A leucine in a loop of the target, an RCK N-terminal domain-containing protein from Burkholderiales, lay where the CDR1 and CDR3 loops of a nanobody binder converged. All structures and binding outcomes described here were computed, not measured.

Target sequence: MSQKLARIGEKKKRDEAPPPPAPILIAGSGRYGQVVGRMLRANGLEATLLDQDAEAIEGLRRFGWTVHYGDATRLDLLKTAGAAKALILVIAVDDIGQSVDIAELAREHFPQLTVVARARNVQHYYQLHALGVRHIERETFESALMSARSVLELTGIEPHAARRQAMRFRRHNIEVLEQMVPLQGDENALVAAAKLGRQQFEQQMAAERDAEESHRRARHAGWDKQDAERSS

Starting nanobody: QVQLQESGGGLVQAGGSLRLSCAASGSTSNILWMGWYRQAPGKQRELLASILAGGVANYADSVKDRFTISRDNAKNTVYLQINSLKPEDTAVYYCNSDVWLRGGWGEDYWGQGTQVTVSS

Here is the predicted structure of the unmutated complex.
């Protein structure tokens, strides 16, 4: 009984052939990790997906993914999944505690790794940043940014301009977050810095809209003159 | 096939500087990562600095204030600037690359190493 049950649990971990070494390891094969993996695969980059959900692993293997069953918060299982040979680790697990634990293991035991991490919120961002992670994507912020970009387009902003404005907003937001790193632990200072950053960005965007409107009007006036000359 | 050739080692006084070079030749378009290691007598080889093909660099804590890794894509060469050298930096310095093979496999290539000796 106990040996059979141990084999079943151990089978989920050990009966799988070790994945071939890949340059990229993705911890967490939920929807976030799969999107990352799919985009990398579309660009010819191999990634090993690591998850402790055996049923998810089996589904992914059927679709040709390189997958490894294991708990990424365990050092020995990170090694078995290829972390010692990998170049990039993507931390895509849902649980904030597990995410931080994996980042800490990577910093301590795998100095060759560059870590890219999903952050669930701003506090999670700060925890990862304190561990030296510098490629952090806040999932709610990034999704909201894409929704805002869609609204800009629906209200008539050209797709290239909407994309450019979204990327500028994103860059400014990250700059404000970096300014707030040394303020951790002072909530009043954090709120003040965030408010100032928002005000500065809104003023900059308003000035750019005014400049773009002036340029569009000048171009439109020239266009109308050119059209009148051609129609004759 | 990638071949790596280190250069720039030598004897230097404490407090001095050296610039190590690692020139890559062969099928270099698939190099994803290049790193500098060192190995002192009786010690394990340790990773000092690395650089991804996209330019992101990482450093070991022991050297991040004194060492700088950079790359010249036109020459397929990675450099390690090593400043404020101490006698404990004496070691053989090795370059390593990890390449993208067909099917996604990384393959390690090592140089023969270059000796750095820091006199007190």
């Amino acid at each position: 009984m106990s040996q059979k049950l141990a084999r079943i649990g151990e089978k989920k971990k050990r009966d799988e052939a070790p994945p071939p070494p890949a340059p990229i390891l993705i911890a967490g094969s939920g929807r976030y990790g799969q999107v990352v993996g799919r985009m990398l695969r579309a660009n010819g980059l191999e990634a090993t997906l690591l998850d402790q959900d055996a049923e998810a692993i089996e589904g992914l293997r059927r679709f040709g993914w390189t997958v490894h069953y294991g708990d990424a918060t365990r050092l020995d299982l990170l090694k078995t999944a290829g972390a010692a040979k990998a170049l990039i680790l993507v931390i895509a697990v849902d649980d904030i505690g597990q995410s931080v634990d994996i980042a800490e293991l990577a910093r301590e035991h795998f100095p060759q790794l560059t870590v890219v991490a999903r952050a669930r919120n701003v506090q999670h961002y700060y925890q990862l940043h304190a561990l030296g992670v510098r490629h952090i994507e806040r999932e709610t912020f990034e999704s909201a940014l894409m929704s805002a970009r869609s609204v800009l387009e629906l209200t008539g902003i050209e797709p290239h301009a909407a994309r450019r404005q979204a990327m500028r907003f994103r860059r400014h937001n990250i700059e404000v977050l970096e300014q707030m790193v040394p303020l951790q632990g002072d909530e009043n200072a954090l709120v003040a810095a965030a408010k100032l950053g928002r005000q500065q960005f809104e003023q900059q965007m308003a000035a750019e809209r005014d400049a773009e409107e002036s340029h569009r009007r000048a171009r439109h006036a020239g266009w109308d003159k050119q059209d009148a000359e051609r129609s004759s | 096939q990638v071949q790596l050739q280190e250069s720039g080692g030598g004897l230097v006084q404490a407090g001095g500087s050296l610039r190590l070079s690692c020139a890559a030749s062969g099928s270099t378009s698939n190099i994803l990562w290049m790193g500098w290691y060192r190995q002192a007598p009786g010690k394990q080889r340790e990773l000092l600095a690395s650089i991804l093909a996209g330019g992101v660099a990482n450093y070991a804590d022991s050297v991040k204030d004194r060492f700088t890794i950079s790359r010249d894509n036109a020459k397929n060469t990675v450099y390690l600037q090593i400043n404020s050298l101490k006698p404990e930096d004496t070691a053989v310095y090795y370059c390593n690359s990890d390449v993208w093979l067909r099917g996604g496999w990384g393959e390690d290539y090592w140089g023969q190493g270059t000796q750095v000796t820091v006199s007190s």

Numbering is sequential along each chain, and residues belong to the binder unless labelled as the target's. That leucine, target Leu87, touched Leu32, Trp33 and Asp98, while Asp108 formed a salt bridge with target Lys85. Each round altered the best design so far, called the reference.

## Round 1: G106L

Applied to the starting design, G106L disfavored predicted binding. Gly106 in CDR3 had no steady target contact, and the variant could not be placed reliably, so contacts did not explain the loss.

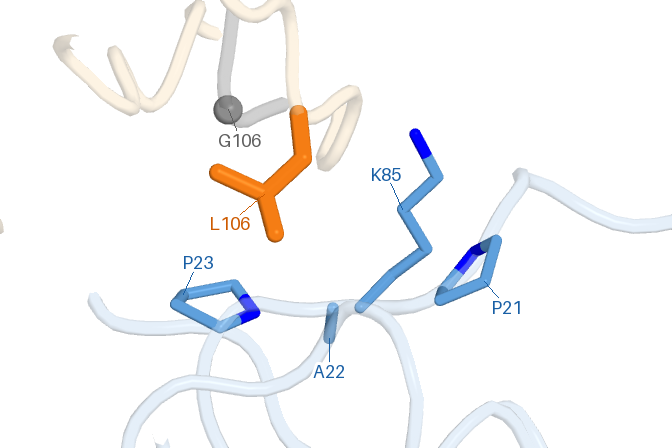
G106L is shown near target Pro21, Pro23 and Lys85, with the old side chain gray, the new orange and the target blue. Dashes in these pictures mark polar contacts in a single prediction; only those that persist from model to model count as bonds in the text.

## Round 2: L32F+V56I

With L32F+V56I, modelled binding appeared diminished. Leu32 had rested against target Pro23 and Leu87, while Val56 in CDR2 grazed target Thr114 and His135. Larger side chains may have crowded these sites, but no dependable pose emerged.

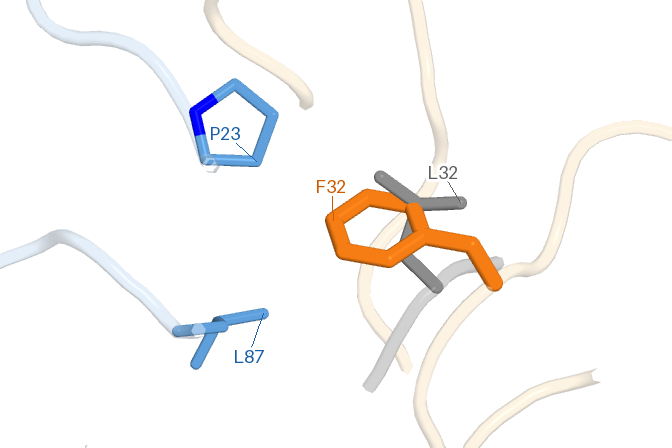
L32F is shown beside target Pro23 and Leu87.

## Round 3: L52Y+G103K

After L52Y+G103K, the binder lost predicted affinity and its placement became uncertain. Leu52 in CDR2 had packed against target strand residues Ile88 and Thr114, and Gly103 in CDR3 had brushed target Glu46. Either aromatic bulk or lost glycine flexibility could have been responsible.

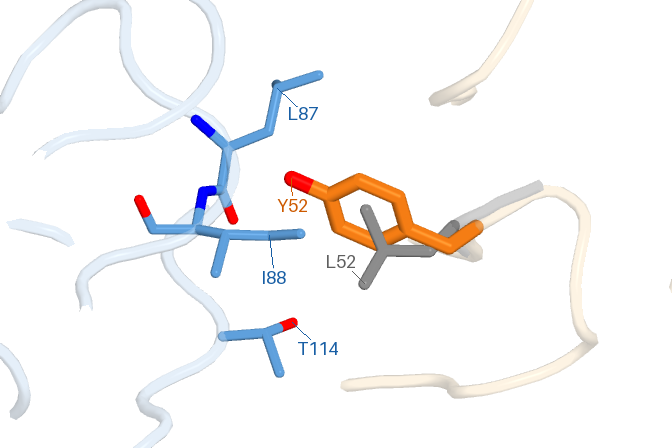
L52Y is overlaid on the earlier pose near target Ile88 and Thr114.

## Round 4: W100L+W105Y

The CDR3 changes W100L+W105Y strongly favored predicted binding, and this variant became the reference. Trp100 had spanned target Pro23, Gly44, Leu45 and Glu46, whereas Leu100 touched only target Leu45. Trp105 had met only target Pro21, whereas Tyr105 lay against target Pro19, Pro20, Ala22 and Glu46.

The pose shifted, Leu32 reached target Leu45, and Gly104 formed a backbone-to-backbone hydrogen bond with target Glu46. Aromatic rings pack well against proline, and smaller side chains perhaps let the loop settle, although neither change was tested alone.

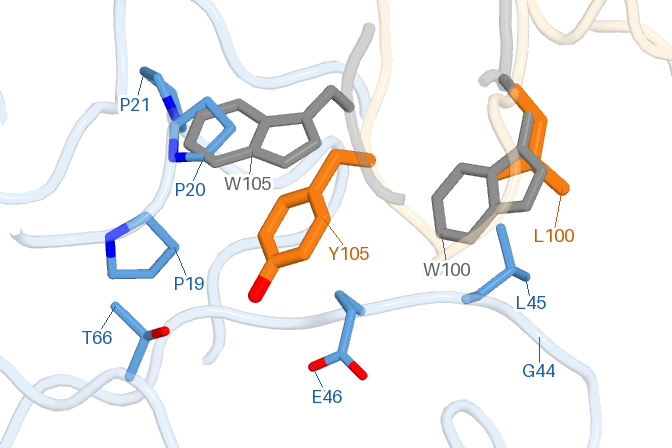
W100L+W105Y is shown with target Pro19, Pro20, Leu45 and Glu46.

## Round 5: N58Q+G103K

In the presence of N58Q+G103K, computed binding appeared greatly diminished. Asn58 in CDR2 had hydrogen-bonded to target Thr114. The longer glutamine packed there but bonded to the backbone of target Leu113, while Lys103, like glycine, only skimmed target Glu46.

As the binder shifted, Val56 packed against target His135, but Leu32 left target Leu45, and Gly104 and Tyr105 lost target Glu46. These losses probably outweighed the new contacts.

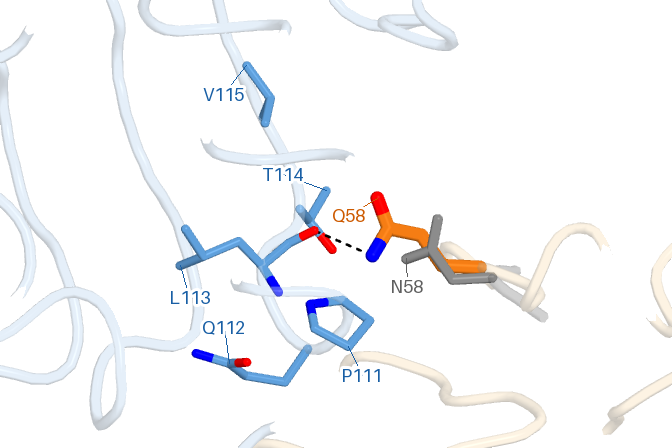
N58Q is shown beside target Leu113 and Thr114.

## Round 6: G104I+Y105K

After G104I+Y105K, predicted affinity fell below that of the reference. Ile104 packed against target Glu46, whose backbone hydrogen bond passed to Gly103. Lys105 traded the tyrosine's contacts for target Pro23 and Lys85. In the shifted pose, Leu32 lost target Pro23 and Leu45, and Lys64 approached target Arg107. Both lost packing and neighboring positive charges may have hurt.

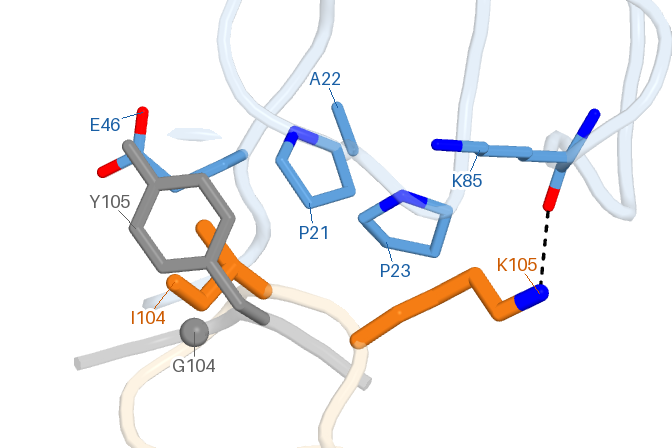
G104I+Y105K is shown near target Pro23, Glu46 and Lys85, with the old binder overlaid on the new pose.

## Round 7: A57P+Y105T

Applied to the reference, A57P+Y105T strongly disfavored predicted binding and left no credible pose. Ala57 had no steady target contact, but proline could have distorted CDR2. Threonine also lacked the ring that had covered the target's proline-rich loop.

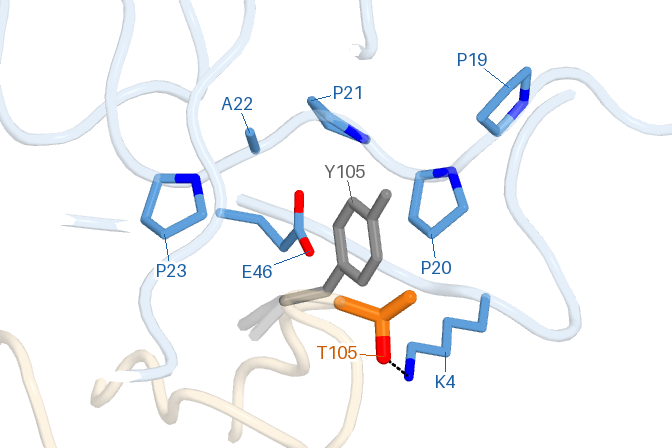
Y105T is shown with target Pro19, Pro20, Ala22 and Glu46.

## Round 8: N58S+G104Y

With N58S+G104Y, modelled binding appeared much weaker. Both original residues had made hydrogen bonds, Asn58 to target Thr114 and Gly104 to target Glu46. Serine may have been too short or tyrosine too bulky, but the structure was too uncertain to tell.

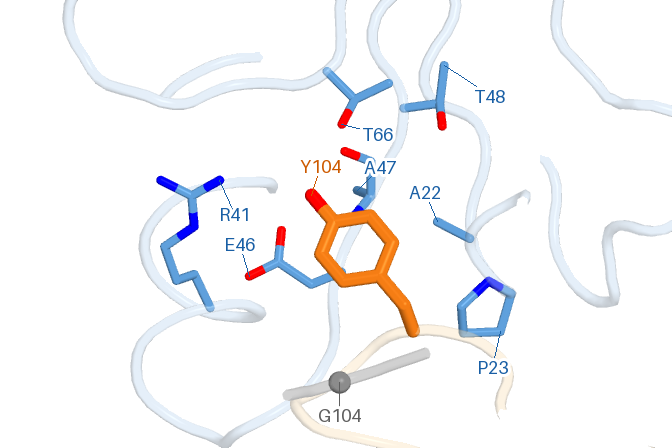
G104Y is overlaid on the earlier pose near target Glu46 and Thr66.

## Round 9: L32I+L100A

After L32I+L100A, the binder showed a large loss in predicted affinity and no reliable placement. Leu32 had contacted target Pro23, Leu45 and Leu87, and Leu100 had shared target Leu45. Altered branching or truncation plausibly loosened this hydrophobic cluster.

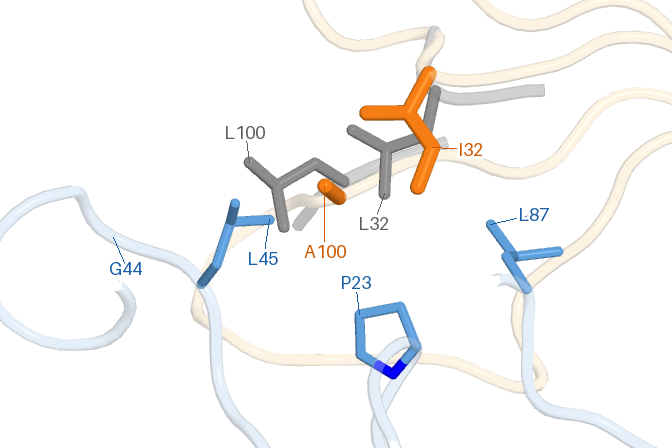
L32I+L100A is overlaid on the earlier pose near target Pro23, Leu45 and Leu87.

## Round 10: V56L+N58M

V56L+N58M heavily disfavored computed binding, leaving the pose unresolved. Leucine added bulk where Val56 had grazed target Thr114 and His135. Methionine could not reproduce the hydrogen bond from Asn58 to target Thr114, a possible source of the loss.

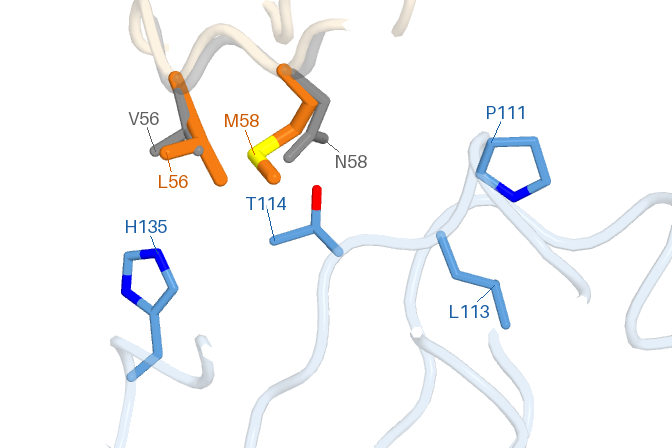
V56L+N58M is overlaid on the earlier pose near target Thr114 and His135.

## Round 11: L52S+Y105M

In the presence of L52S+Y105M, predicted binding appeared sharply reduced. No trustworthy pose emerged, but serine presumably covered target Ile88 and Thr114 less well than leucine, and methionine offered the target's prolines no flat ring.

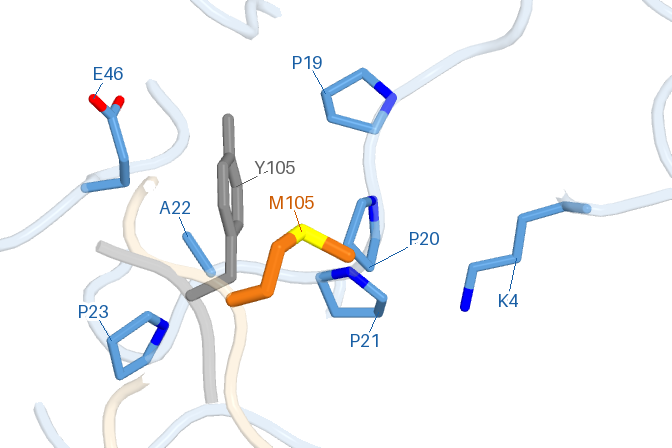
Y105M is overlaid on the earlier pose near target Pro19, Pro20 and Glu46.

## Round 12: D98I+Y105V

After D98I+Y105V, expected affinity fell steeply. Ile98 retained the aspartate's contact with target Leu87, but Val105 gave up the tyrosine's packing and merely brushed target Pro21. The binder shifted, separating Leu32 from target Leu45 and breaking the bond between Gly104 and target Glu46. Lost loop packing was a plausible cause, though neither change was isolated.

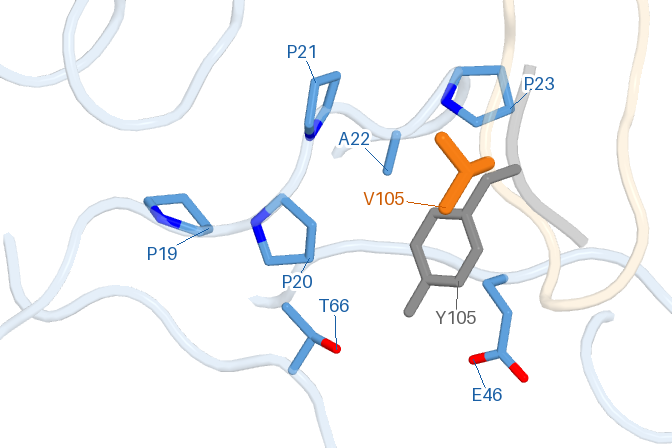
Y105V is shown with target Pro20, Pro21 and Glu46.

## Round 13: V56T

Applied alone, V56T strongly disfavored predicted binding and left the placement doubtful. Threonine replaced a methyl group with a hydroxyl. The faint contacts of Val56 with target Thr114 and His135 did not explain so large an effect.

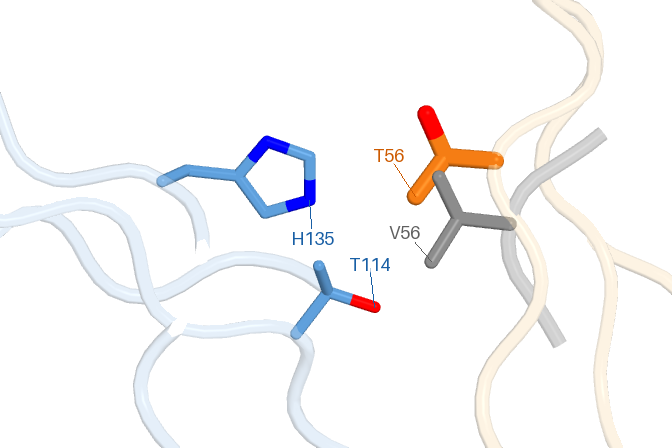
V56T is shown beside target Thr114 and His135.

## Round 14: G106L+D108E

With G106L+D108E, modelled binding appeared enhanced, and both changes were kept. Gly106 had only skimmed target Pro21 and Pro23. Leu106 made a backbone-to-backbone hydrogen bond with target Pro21 and packed against target Ala22, Pro23 and Leu87. Asp108 no longer had a steady partner, but the longer Glu108 formed a salt bridge with target Lys85.

These gains apparently outweighed Leu32 leaving target Pro23 and Leu45, and Tyr105 leaving target Pro19. Since G106L had lost in round 1, its value probably depended on Glu108, the remodelled CDR3, or both.

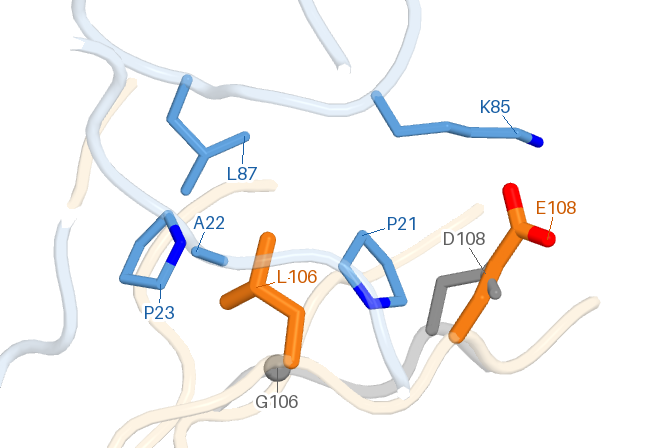
G106L+D108E is shown with target Pro21, Pro23, Lys85 and Leu87.

## Round 15: D98M

After D98M, the binder gained predicted affinity and became the reference. Both aspartate and methionine packed against target Leu87, so no new partner explained the gain. A flexible, nonpolar side chain probably suited that leucine better than a carboxylate, which is costly to remove from water.

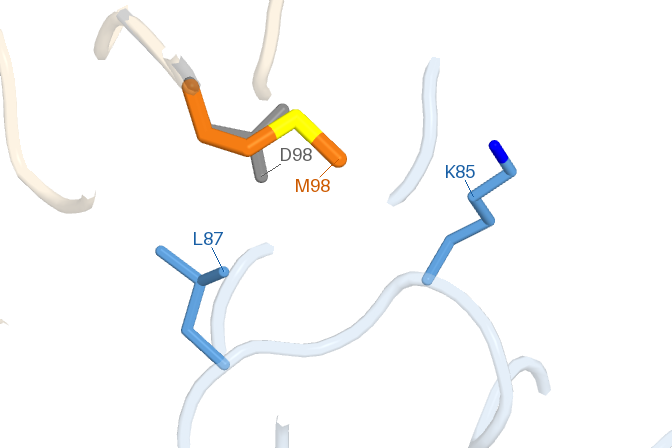
D98M is shown near target Lys85 and Leu87, with the old binder overlaid on the new pose.

## Round 16: W33A+V56T

W33A+V56T was roughly neutral for predicted binding, and the reference stood. Ala33 kept the tryptophan's contact with target Leu87 but lost target Gln112, while Thr56 made the same faint contacts as valine. Perhaps in compensation, Leu52 reached target Leu87, and Asn58 packed against target Gln112 and hydrogen-bonded to its backbone. The earlier penalty for V56T thus seemed to depend on context.

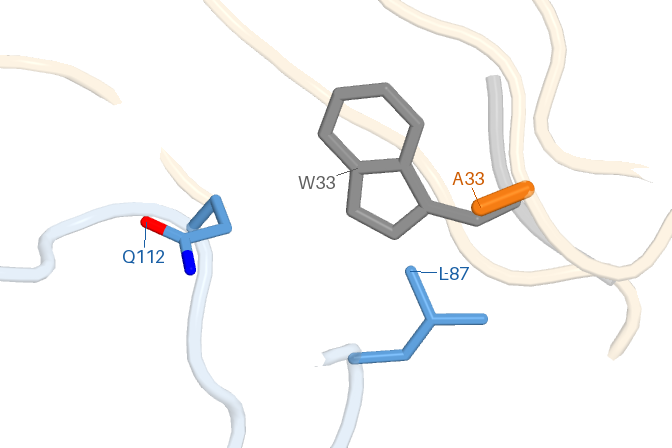
W33A is shown beside target Leu87 and Gln112.

## What the predictions favored

The best design, from round 15, carried D98M+W100L+W105Y+G106L+D108E and far exceeded the start in predicted binding, with a confidently modelled interface.

Final nanobody: QVQLQESGGGLVQAGGSLRLSCAASGSTSNILWMGWYRQAPGKQRELLASILAGGVANYADSVKDRFTISRDNAKNTVYLQINSLKPEDTAVYYCNSMVLLRGGYLEEYWGQGTQVTVSS

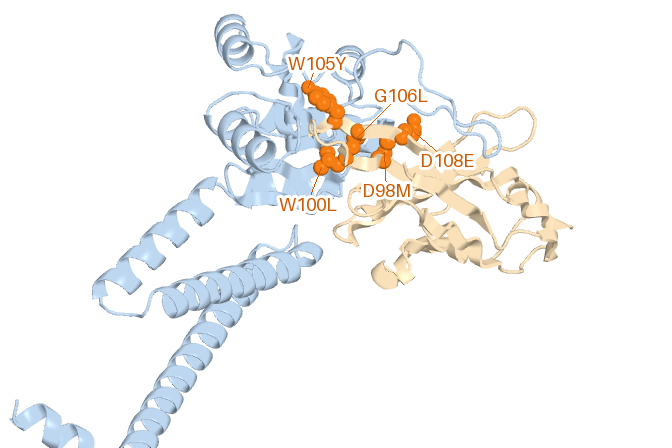
The final complex is shown with the target pale blue, the binder pale orange and the changed side chains as orange spheres.

The predictions favored nonpolar cover for target Leu87, supplied by Leu32, Trp33, Met98 and Leu106, although alanine at 33 was tolerated alongside V56T. In CDR3 they favored leucine at 100 against target Leu45, glycine at 104 bonded to the backbone of target Glu46, tyrosine at 105 along the target's prolines, and glutamate at 108 opposite target Lys85. Elsewhere, hydrophobic Leu52 covered target Ile88 and Thr114, the short amide Asn58 hydrogen-bonded to that threonine, and framework Leu47 met target Pro111 and Gln112.

They disfavored the tested replacements of Leu32, Leu52, Asn58 and Gly104, alanine at 100, lysine at 103 and nonaromatic residues at 105, though all of this evidence came from paired changes. Positions 56 and 106 had to be judged together with the rest of the binder.